Tuning a nanobody against methylmalonyl-CoA mutase

An arginine projected from a helix of the target, bacterial methylmalonyl-CoA mutase. To one side of it lay a hydrophobic patch ending in a glutamate, and to the other a glutamine and an aspartate, with a strand running alongside. All structures and binding effects described here were computed, not measured.

Target sequence: METKRKPRILIGSIGLDGHELGALIVSRALQDAGMEVVYLGLNLTPDQVVETAIQEDVDIIGISSMSGIHLEALSDLLEDLKKSGAENISVIAGGIIPQEDLKGLEDLGVKGVFPSGSTTSEIINFINKNLLKNHQSA

Starting nanobody: QVQLQESGGGLVQAGGSLRLSCAASGSLNDDIMVGWYRQAPGKQRELVAVIFREDTEYADSVKGRFTISRDNAKNTVYLQMDSLRPEDTAVYYCNAMNRYEVNPGYWGQGTQVTVSS

Here is the predicted structure of the unmutated complex.
Amino acid sequence: METKRKPRILIGSIGLDGHELGALIVSRALQDAGMEVVYLGLNLTPDQVVETAIQEDVDIIGISSMSGIHLEALSDLLEDLKKSGAENISVIAGGIIPQEDLKGLEDLGVKGVFPSGSTTSEIINFINKNLLKNHQSA
Amino acid sequence: QVQLQESGGGLVQAGGSLRLSCAASGSLNDDIMVGWYRQAPGKQRELVAVIFREDTEYADSVKGRFTISRDNAKNTVYLQMDSLRPEDTAVYYCNAMNRYEVNPGYWGQGTQVTVSS
Repeated sequence: METKRKPRILIGSIGLDGHELGALIVSRALQDAGMEVVYLGLNLTPDQVVETAIQEDVDIIGISSMSGIHLEALSDLLEDLKKSGAENISVIAGGIIPQEDLKGLEDLGVKGVFPSGSTTSEIINFINKNLLKNHQSA
Repeated sequence: QVQLQESGGGLVQAGGSLRLSCAASGSLNDDIMVGWYRQAPGKQRELVAVIFREDTEYADSVKGRFTISRDNAKNTVYLQMDSLRPEDTAVYYCNAMNRYEVNPGYWGQGTQVTVSS
């Protein structure tokens, strides 16, 4: 079995979001699992996220969400990825996500949603399976 | 590169208390998250408690019994462990993460906590 390159994951929050600790816990767990993490912090715009994701050659964008206003921000992010020719980059979302928003996020094209209470192992397992699927489908 | 040293472990009877210390060699600034982790024999290392600025979070198994805190003057993070149970027996590690660093921090040797029934 040939060795895999380290997954590179961007973690951040778009718009006004004051809850950072959950994203940092996830970021550390990803690092401990052998992944590289690019942590961008809070109050990002979709453009900033897409630009950095392309510049850093990330495999996955992880967005921490604390409110329903992030549905529009995630829609803008996914459109910007499409316009930039970077649709191969998968988007996942986590944090405090109302149950009524889960279907909307899935319909937008978010590949994985991890509400409060999701374990870091669930997130790690999803990332590894998603990256394996992407490599095999080439 | 912030180096951390754990201390304060030992043998204690169930229901007892211990306070672990995590002394930092460098300054713990506002970009650093400090966590306490534990690893029991045959299990994976798990997060126990974490502090970032004024925010804390705890594993469900320790909520209400353990308290993480920090003393910036002493450059030290503490884990107060009350109502200890035999299942809390593990090697306890503290570790720091600068939120903007790509590379993970280093793990120390940890401090053994043994809770007898």

Numbering ran sequentially along each chain rather than by an antibody scheme. In the starting model, the nanobody's CDR3 loop met that arginine, target Arg28, while CDR1 and CDR2 covered target Leu21, Leu24 and Ile25. Each candidate was made by mutating the running best, initially the starting nanobody.

The first candidate had arginine in place of Met97 and valine in place of Arg99, both in CDR3. Met97 had rested against target Leu24, Ser27 and Arg28, while Arg99 had formed a salt bridge with target Glu20 and touched target Leu24 and Tyr39. It was predicted to bind more weakly and was set aside. Arg97 hydrogen-bonded to target Gln31 but gave up methionine's contacts, and Val99 kept only target Leu24 and Tyr39. Nanobody Arg53 took over the salt bridge, so poorer packing may have been the greater cost.

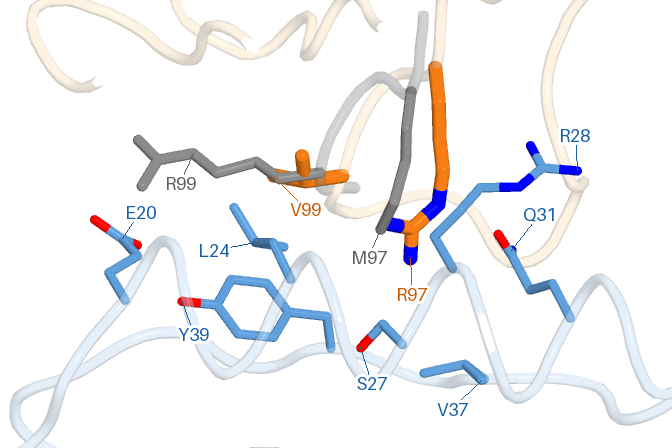
Arginine in place of Met97 and valine in place of Arg99 near target Glu20, Leu24, Arg28 and Gln31, with old side chains gray, new ones orange and target residues blue. Each close-up shows one of several predicted models, with close polar atoms joined by dashes; the text goes by what most predictions agree on, which may be fewer bonds.

Next came lysine in place of Arg53 and tryptophan in place of Asp55, in CDR2. Arg53 had grazed target Glu20, and Asp55 had lain against target Leu21. Predicted binding was far weaker, and the nanobody could not be placed reliably. The bulky indole may not have fitted, though the lysine could also have contributed.

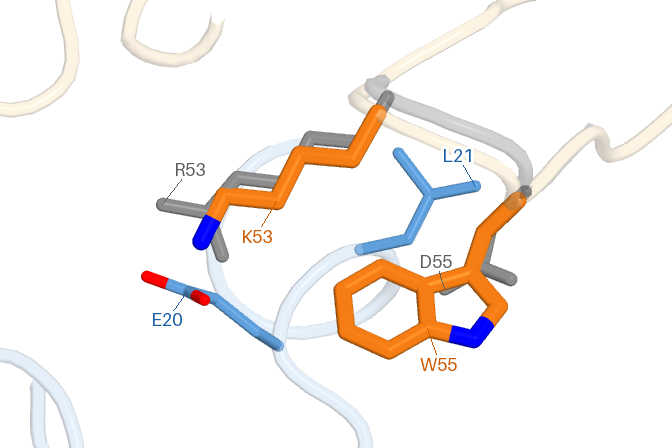
Lysine in place of Arg53 and tryptophan in place of Asp55, beside target Glu20 and Leu21.

Tyrosine in place of Met33, in CDR1, was paired with glutamate in place of Asp55. Both old residues had touched target Leu21, and Met33 also reached target Leu24 and Ile25. This candidate was predicted to bind about as tightly as the running best, which stayed. Its pose differed, however: Tyr33 met target Ser67, Gly68 and His70 and hydrogen-bonded to the backbone of target Ile96, which Glu55 also touched. The result therefore said little about how tyrosine suited the original patch.

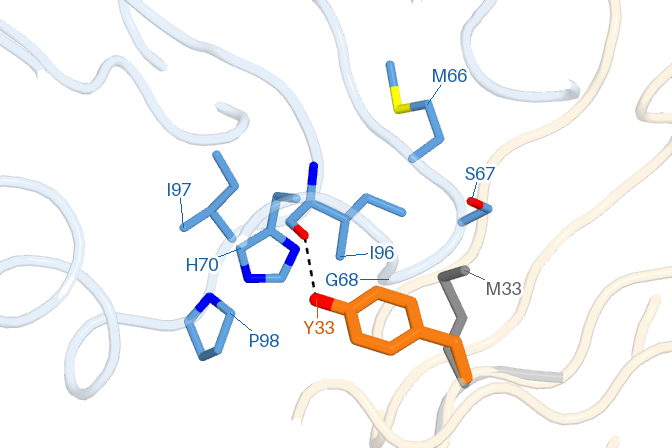
Tyrosine in place of Met33 near target Ser67, Gly68, His70 and Ile96, with the old binder laid onto the new pose.

Another candidate put leucine in place of Asn95 and serine in place of Tyr100, in CDR3. Asn95 had hydrogen-bonded to target Arg28, and Tyr100 had leaned on target Tyr39. It was predicted to bind far more weakly, with no dependable pose. Leucine's side chain cannot hydrogen-bond and serine has no ring, so either loss could have mattered.

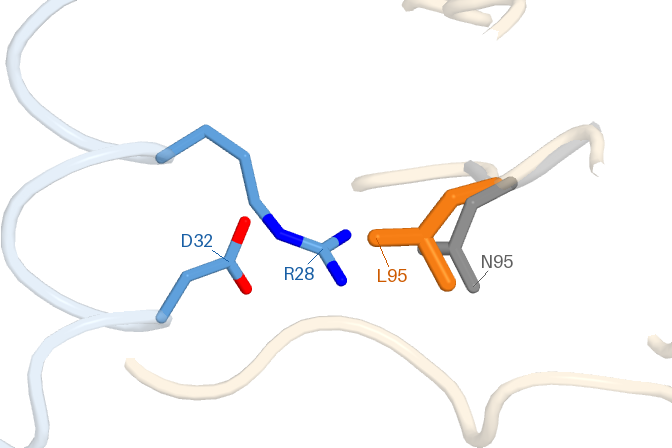
Leucine in place of Asn95, overlaid on the earlier pose near target Arg28 and Asp32.

Threonine in place of Arg99 and tryptophan in place of Tyr100 altered two neighbors of target Tyr39, the first also paired with target Glu20. The prediction was for much weaker binding. No trustworthy pose emerged, but a short, neutral threonine was unlikely to replace arginine's reach and charge.

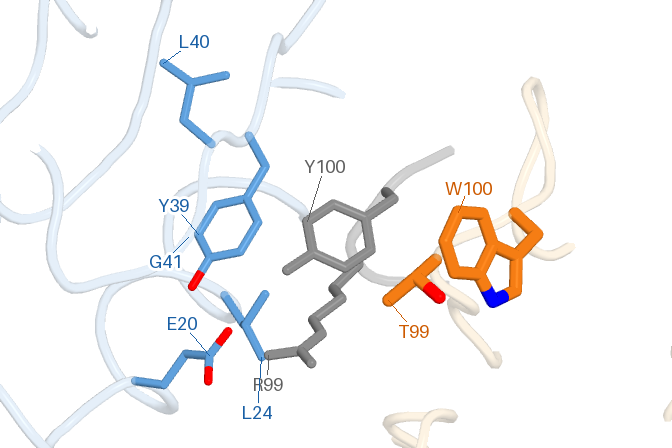
Threonine in place of Arg99 and tryptophan in place of Tyr100, overlaid on the earlier pose near target Glu20, Leu24 and Tyr39.

Leucine in place of Asn95 was then combined with methionine in place of Arg53. The asparagine had bonded to target Arg28, and the arginine had skimmed target Glu20. This pair was predicted to bind far more weakly. Leu95 lay against target Arg28 without a hydrogen bond, Met53 found no lasting partner, and nanobody Tyr100 left target Tyr39. Nonpolar side chains were probably poor matches for these two charged groups.

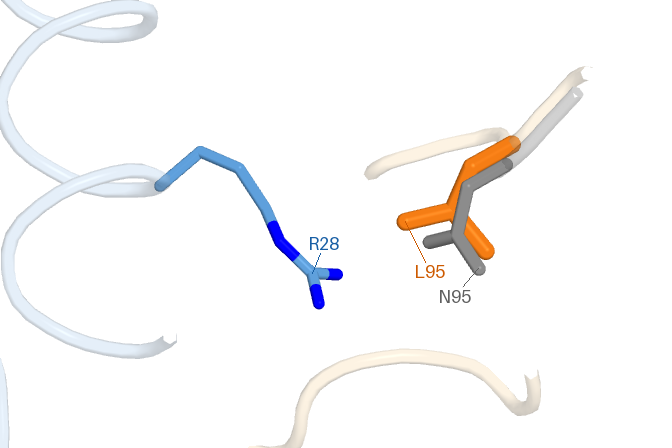
Leucine in place of Asn95, beside target Arg28.

The following candidate carried lysine in place of Phe52, in CDR2, and glutamine in place of Met97. Both old residues had covered target Leu24, with Phe52 also touching target Glu20. Modelled binding weakened greatly, and the pose was uncertain. Making both side chains polar plausibly stripped cover from the hydrophobic patch.

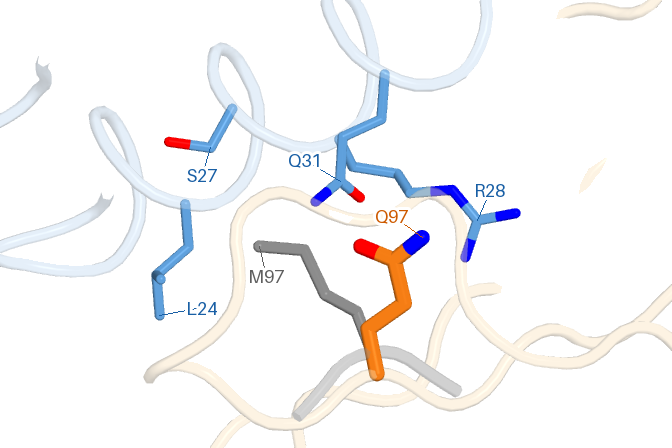
Glutamine in place of Met97, overlaid on the earlier pose near target Leu24, Ser27 and Arg28.

Arginine in place of Phe52 and glutamate in place of Asn95 introduced charges where the old residues had met target Glu20 and Arg28, respectively. The nanobody was predicted to bind much more weakly and had no reliable placement. Although both charges looked complementary, any attraction may have been outweighed by losing the aromatic ring or by burying charged groups.

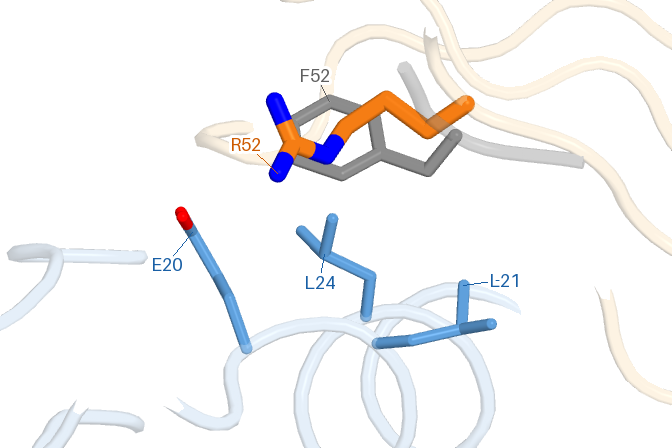
Arginine in place of Phe52, overlaid on the earlier pose near target Glu20, Leu21 and Leu24.

Phenylalanine in place of Asp55 came with leucine in place of Tyr100, at positions that had touched target Leu21 and Tyr39, respectively. Far weaker binding was predicted. Without a credible pose, there were no contacts to explain why.

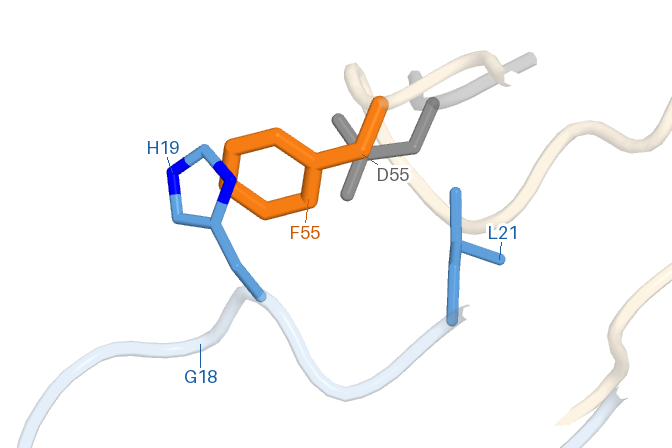
Phenylalanine in place of Asp55, near target Gly18, His19 and Leu21.

Lysine in place of Phe52 returned, now with proline in place of Tyr100. The phenylalanine had contacted target Glu20 and Leu24, and the tyrosine target Tyr39. This candidate was expected to bind far more weakly, and its pose was unresolved. Every positive charge tried at nanobody position 52 had fared badly, suggesting a need for the ring, though none was tested alone.

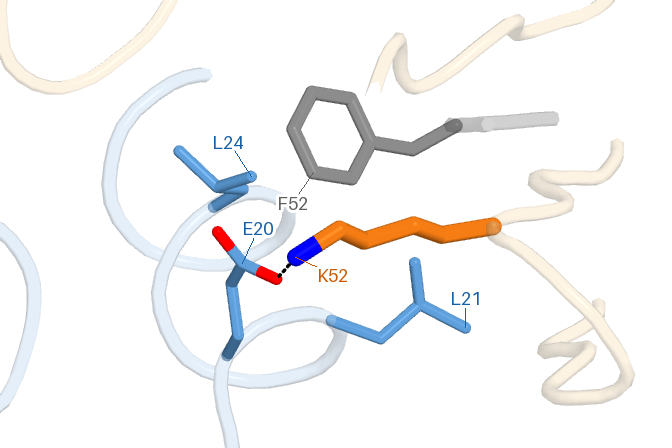
Lysine in place of Phe52, near target Glu20, Leu21 and Leu24.

Arginine in place of Thr56, in CDR2, accompanied asparagine in place of Arg99. Thr56 had only brushed target Leu21, whereas Arg99 had paired with target Glu20. Predicted binding fell sharply, leaving no clear pose. Like valine and threonine before it, asparagine lacked the charge for that salt bridge, a possible common cause.

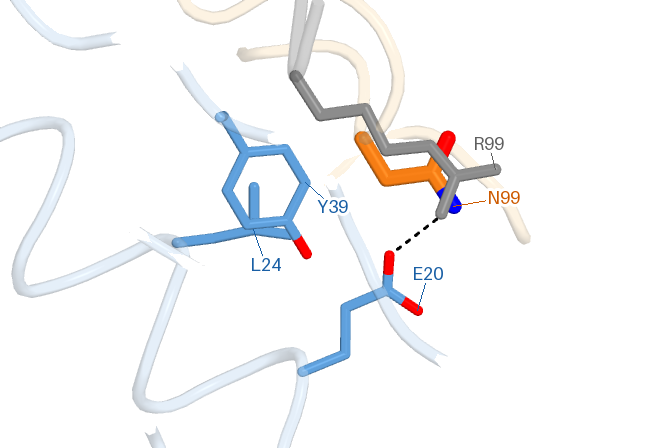
Asparagine in place of Arg99, near target Glu20, Leu24 and Tyr39.

Farther along CDR3, a candidate had glutamate in place of Pro104 and aspartate in place of Gly105. Pro104 had rested on target Gln31, and Gly105 had scarcely reached target Arg28. It was predicted to bind more tightly and became the running best. Asp105 formed a salt bridge with target Arg28 and a hydrogen bond with target Gln31, while Glu104 made little contact. Nanobody Tyr37 also engaged target Arg28 and nanobody Arg53 paired with target Glu20, although the nanobody lost its Asn95 hydrogen bond and Tyr100 packing. The new charge pair at target Arg28 seemed the likeliest benefit, but the two mutations were not separated.

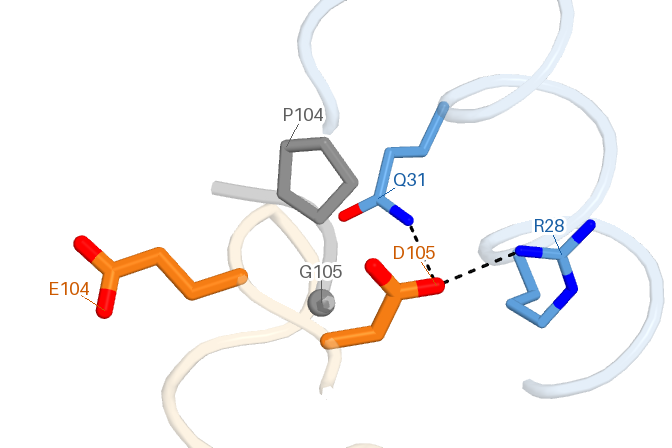
Glutamate in place of Pro104 and aspartate in place of Gly105, beside target Arg28 and Gln31.

On that background came serine in place of Glu54, in CDR2, and serine in place of Asn98, in CDR3. Neither old residue had touched the target consistently. Tighter binding was predicted, and both mutations joined the running best. The serines made no lasting contact either, so their contacts did not explain the gain.

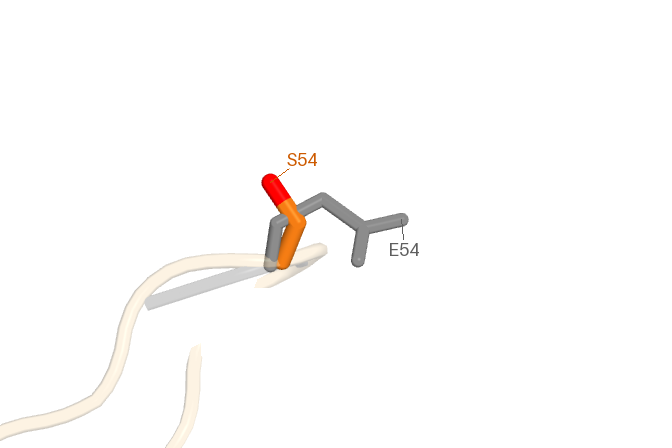
Serine in place of Glu54, with no target residue close enough to be drawn.

Proline in place of Glu104 and glycine in place of Asp105 restored two original residues. Glu104 had no stable partner, while Asp105 had held target Arg28 and Gln31. The reversal was predicted to bind far more weakly and was dropped. Pro104 returned to target Gln31 and nanobody Asn95 regained its hydrogen bond, but the salt bridge to target Arg28 vanished, as did one between nanobody Arg45 and target Asp32. Nanobody Met33 and Tyr37 also lost packing. The acidic pair thus appeared to support a wider network of contacts.

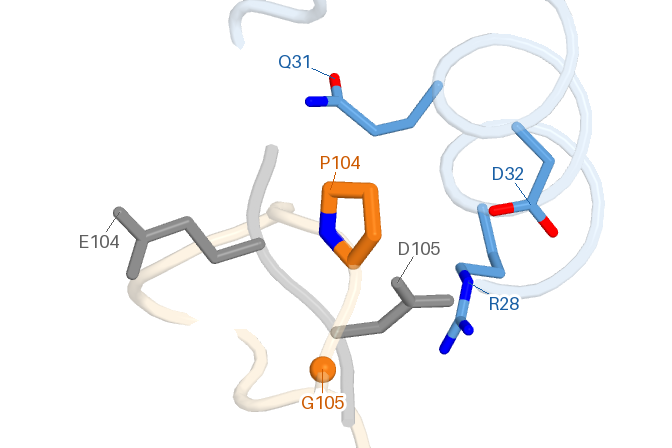
Proline in place of Glu104 and glycine in place of Asp105, near target Arg28, Gln31 and Asp32.

Leucine in place of Met33 was tried with proline in place of Val102, in CDR3. Met33 had spanned target Leu21, Leu24 and Ile25, and Val102 by now lay against target Ser27, Val37 and Tyr39. Computed binding was much weaker. Leu33 retained only target Leu24, Pro102 retained only target Val37, and nanobody Asn103 lost its packing on that valine. Branched leucine probably lacked methionine's reach, and proline may have distorted the loop beside the strand.

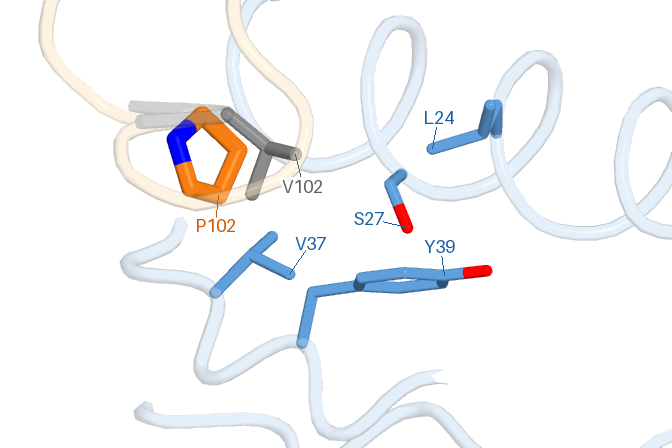
Proline in place of Val102, near target Ser27, Val37 and Tyr39.

Leucine in place of Arg53 and glutamine in place of Asp105 changed the salt-bridge partners of target Glu20 and Arg28, respectively. This candidate was predicted to bind far more weakly than the running best. Leu53 made no steady contact, and although Gln105 hydrogen-bonded to target Arg28 and Gln31, nanobody Tyr37 lost its own bond to that arginine. Neutral hydrogen bonds apparently could not make up for losing two charge pairs.

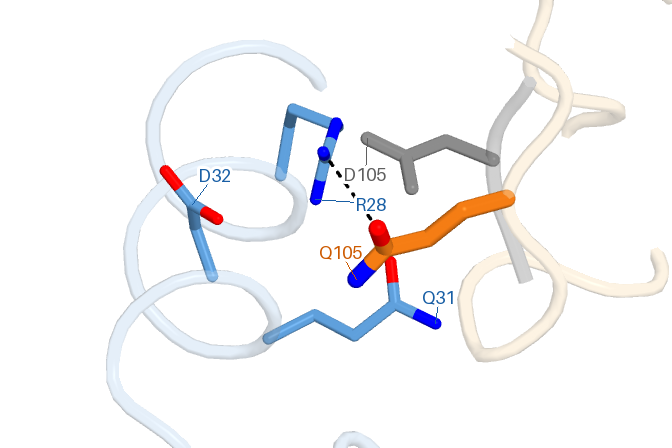
Glutamine in place of Asp105, near target Arg28, Gln31 and Asp32.

The best design overall carried serine in place of both Glu54 and Asn98, glutamate in place of Pro104 and aspartate in place of Gly105. It was predicted to bind far more tightly than the starting nanobody, with a confidently modelled interface.

Final nanobody: QVQLQESGGGLVQAGGSLRLSCAASGSLNDDIMVGWYRQAPGKQRELVAVIFRSDTEYADSVKGRFTISRDNAKNTVYLQMDSLRPEDTAVYYCNAMSRYEVNEDYWGQGTQVTVSS

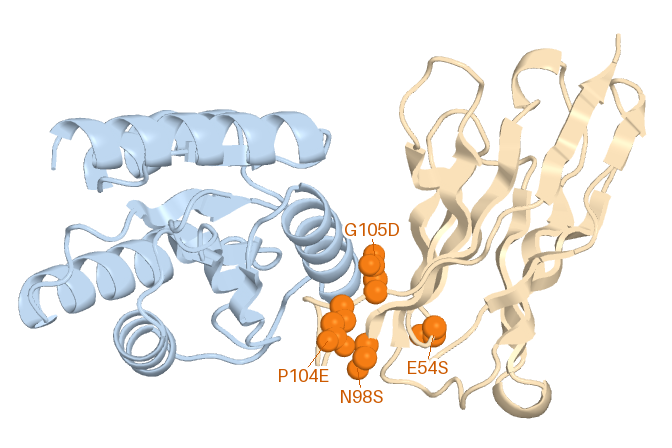
The whole final complex, with the target pale blue, the nanobody pale orange and side chains that differ from the start as orange spheres.

The predictions favored a binder with a hydrophobic center and matching charges around it. Nanobody Met33, Val50, Phe52 and Met97 covered target Leu21, Leu24 and Ile25 with nonpolar side chains. An acid at nanobody position 105 met target Arg28 and Gln31, while framework Tyr37 and Trp107 set their aromatic rings against that arginine. Arginines at nanobody positions 53 and 99 paired with target Glu20, and another at 45 with target Asp32. Along the target's strand, nanobody Val102 supplied compact packing and Asn103 bonded to the backbone of target Val37. The two serines were favored together despite lacking steady contacts.

The predictions disfavored candidates that put polar or charged residues at nanobody positions 52 and 97, removed the charges at 53, 99 or 105, placed large aromatics at 55, or replaced Asn95 or Tyr100. Leucine at 33 with proline at 102 also fared badly. Because every candidate changed two residues, these cautions applied more firmly to the combinations than to any single mutation.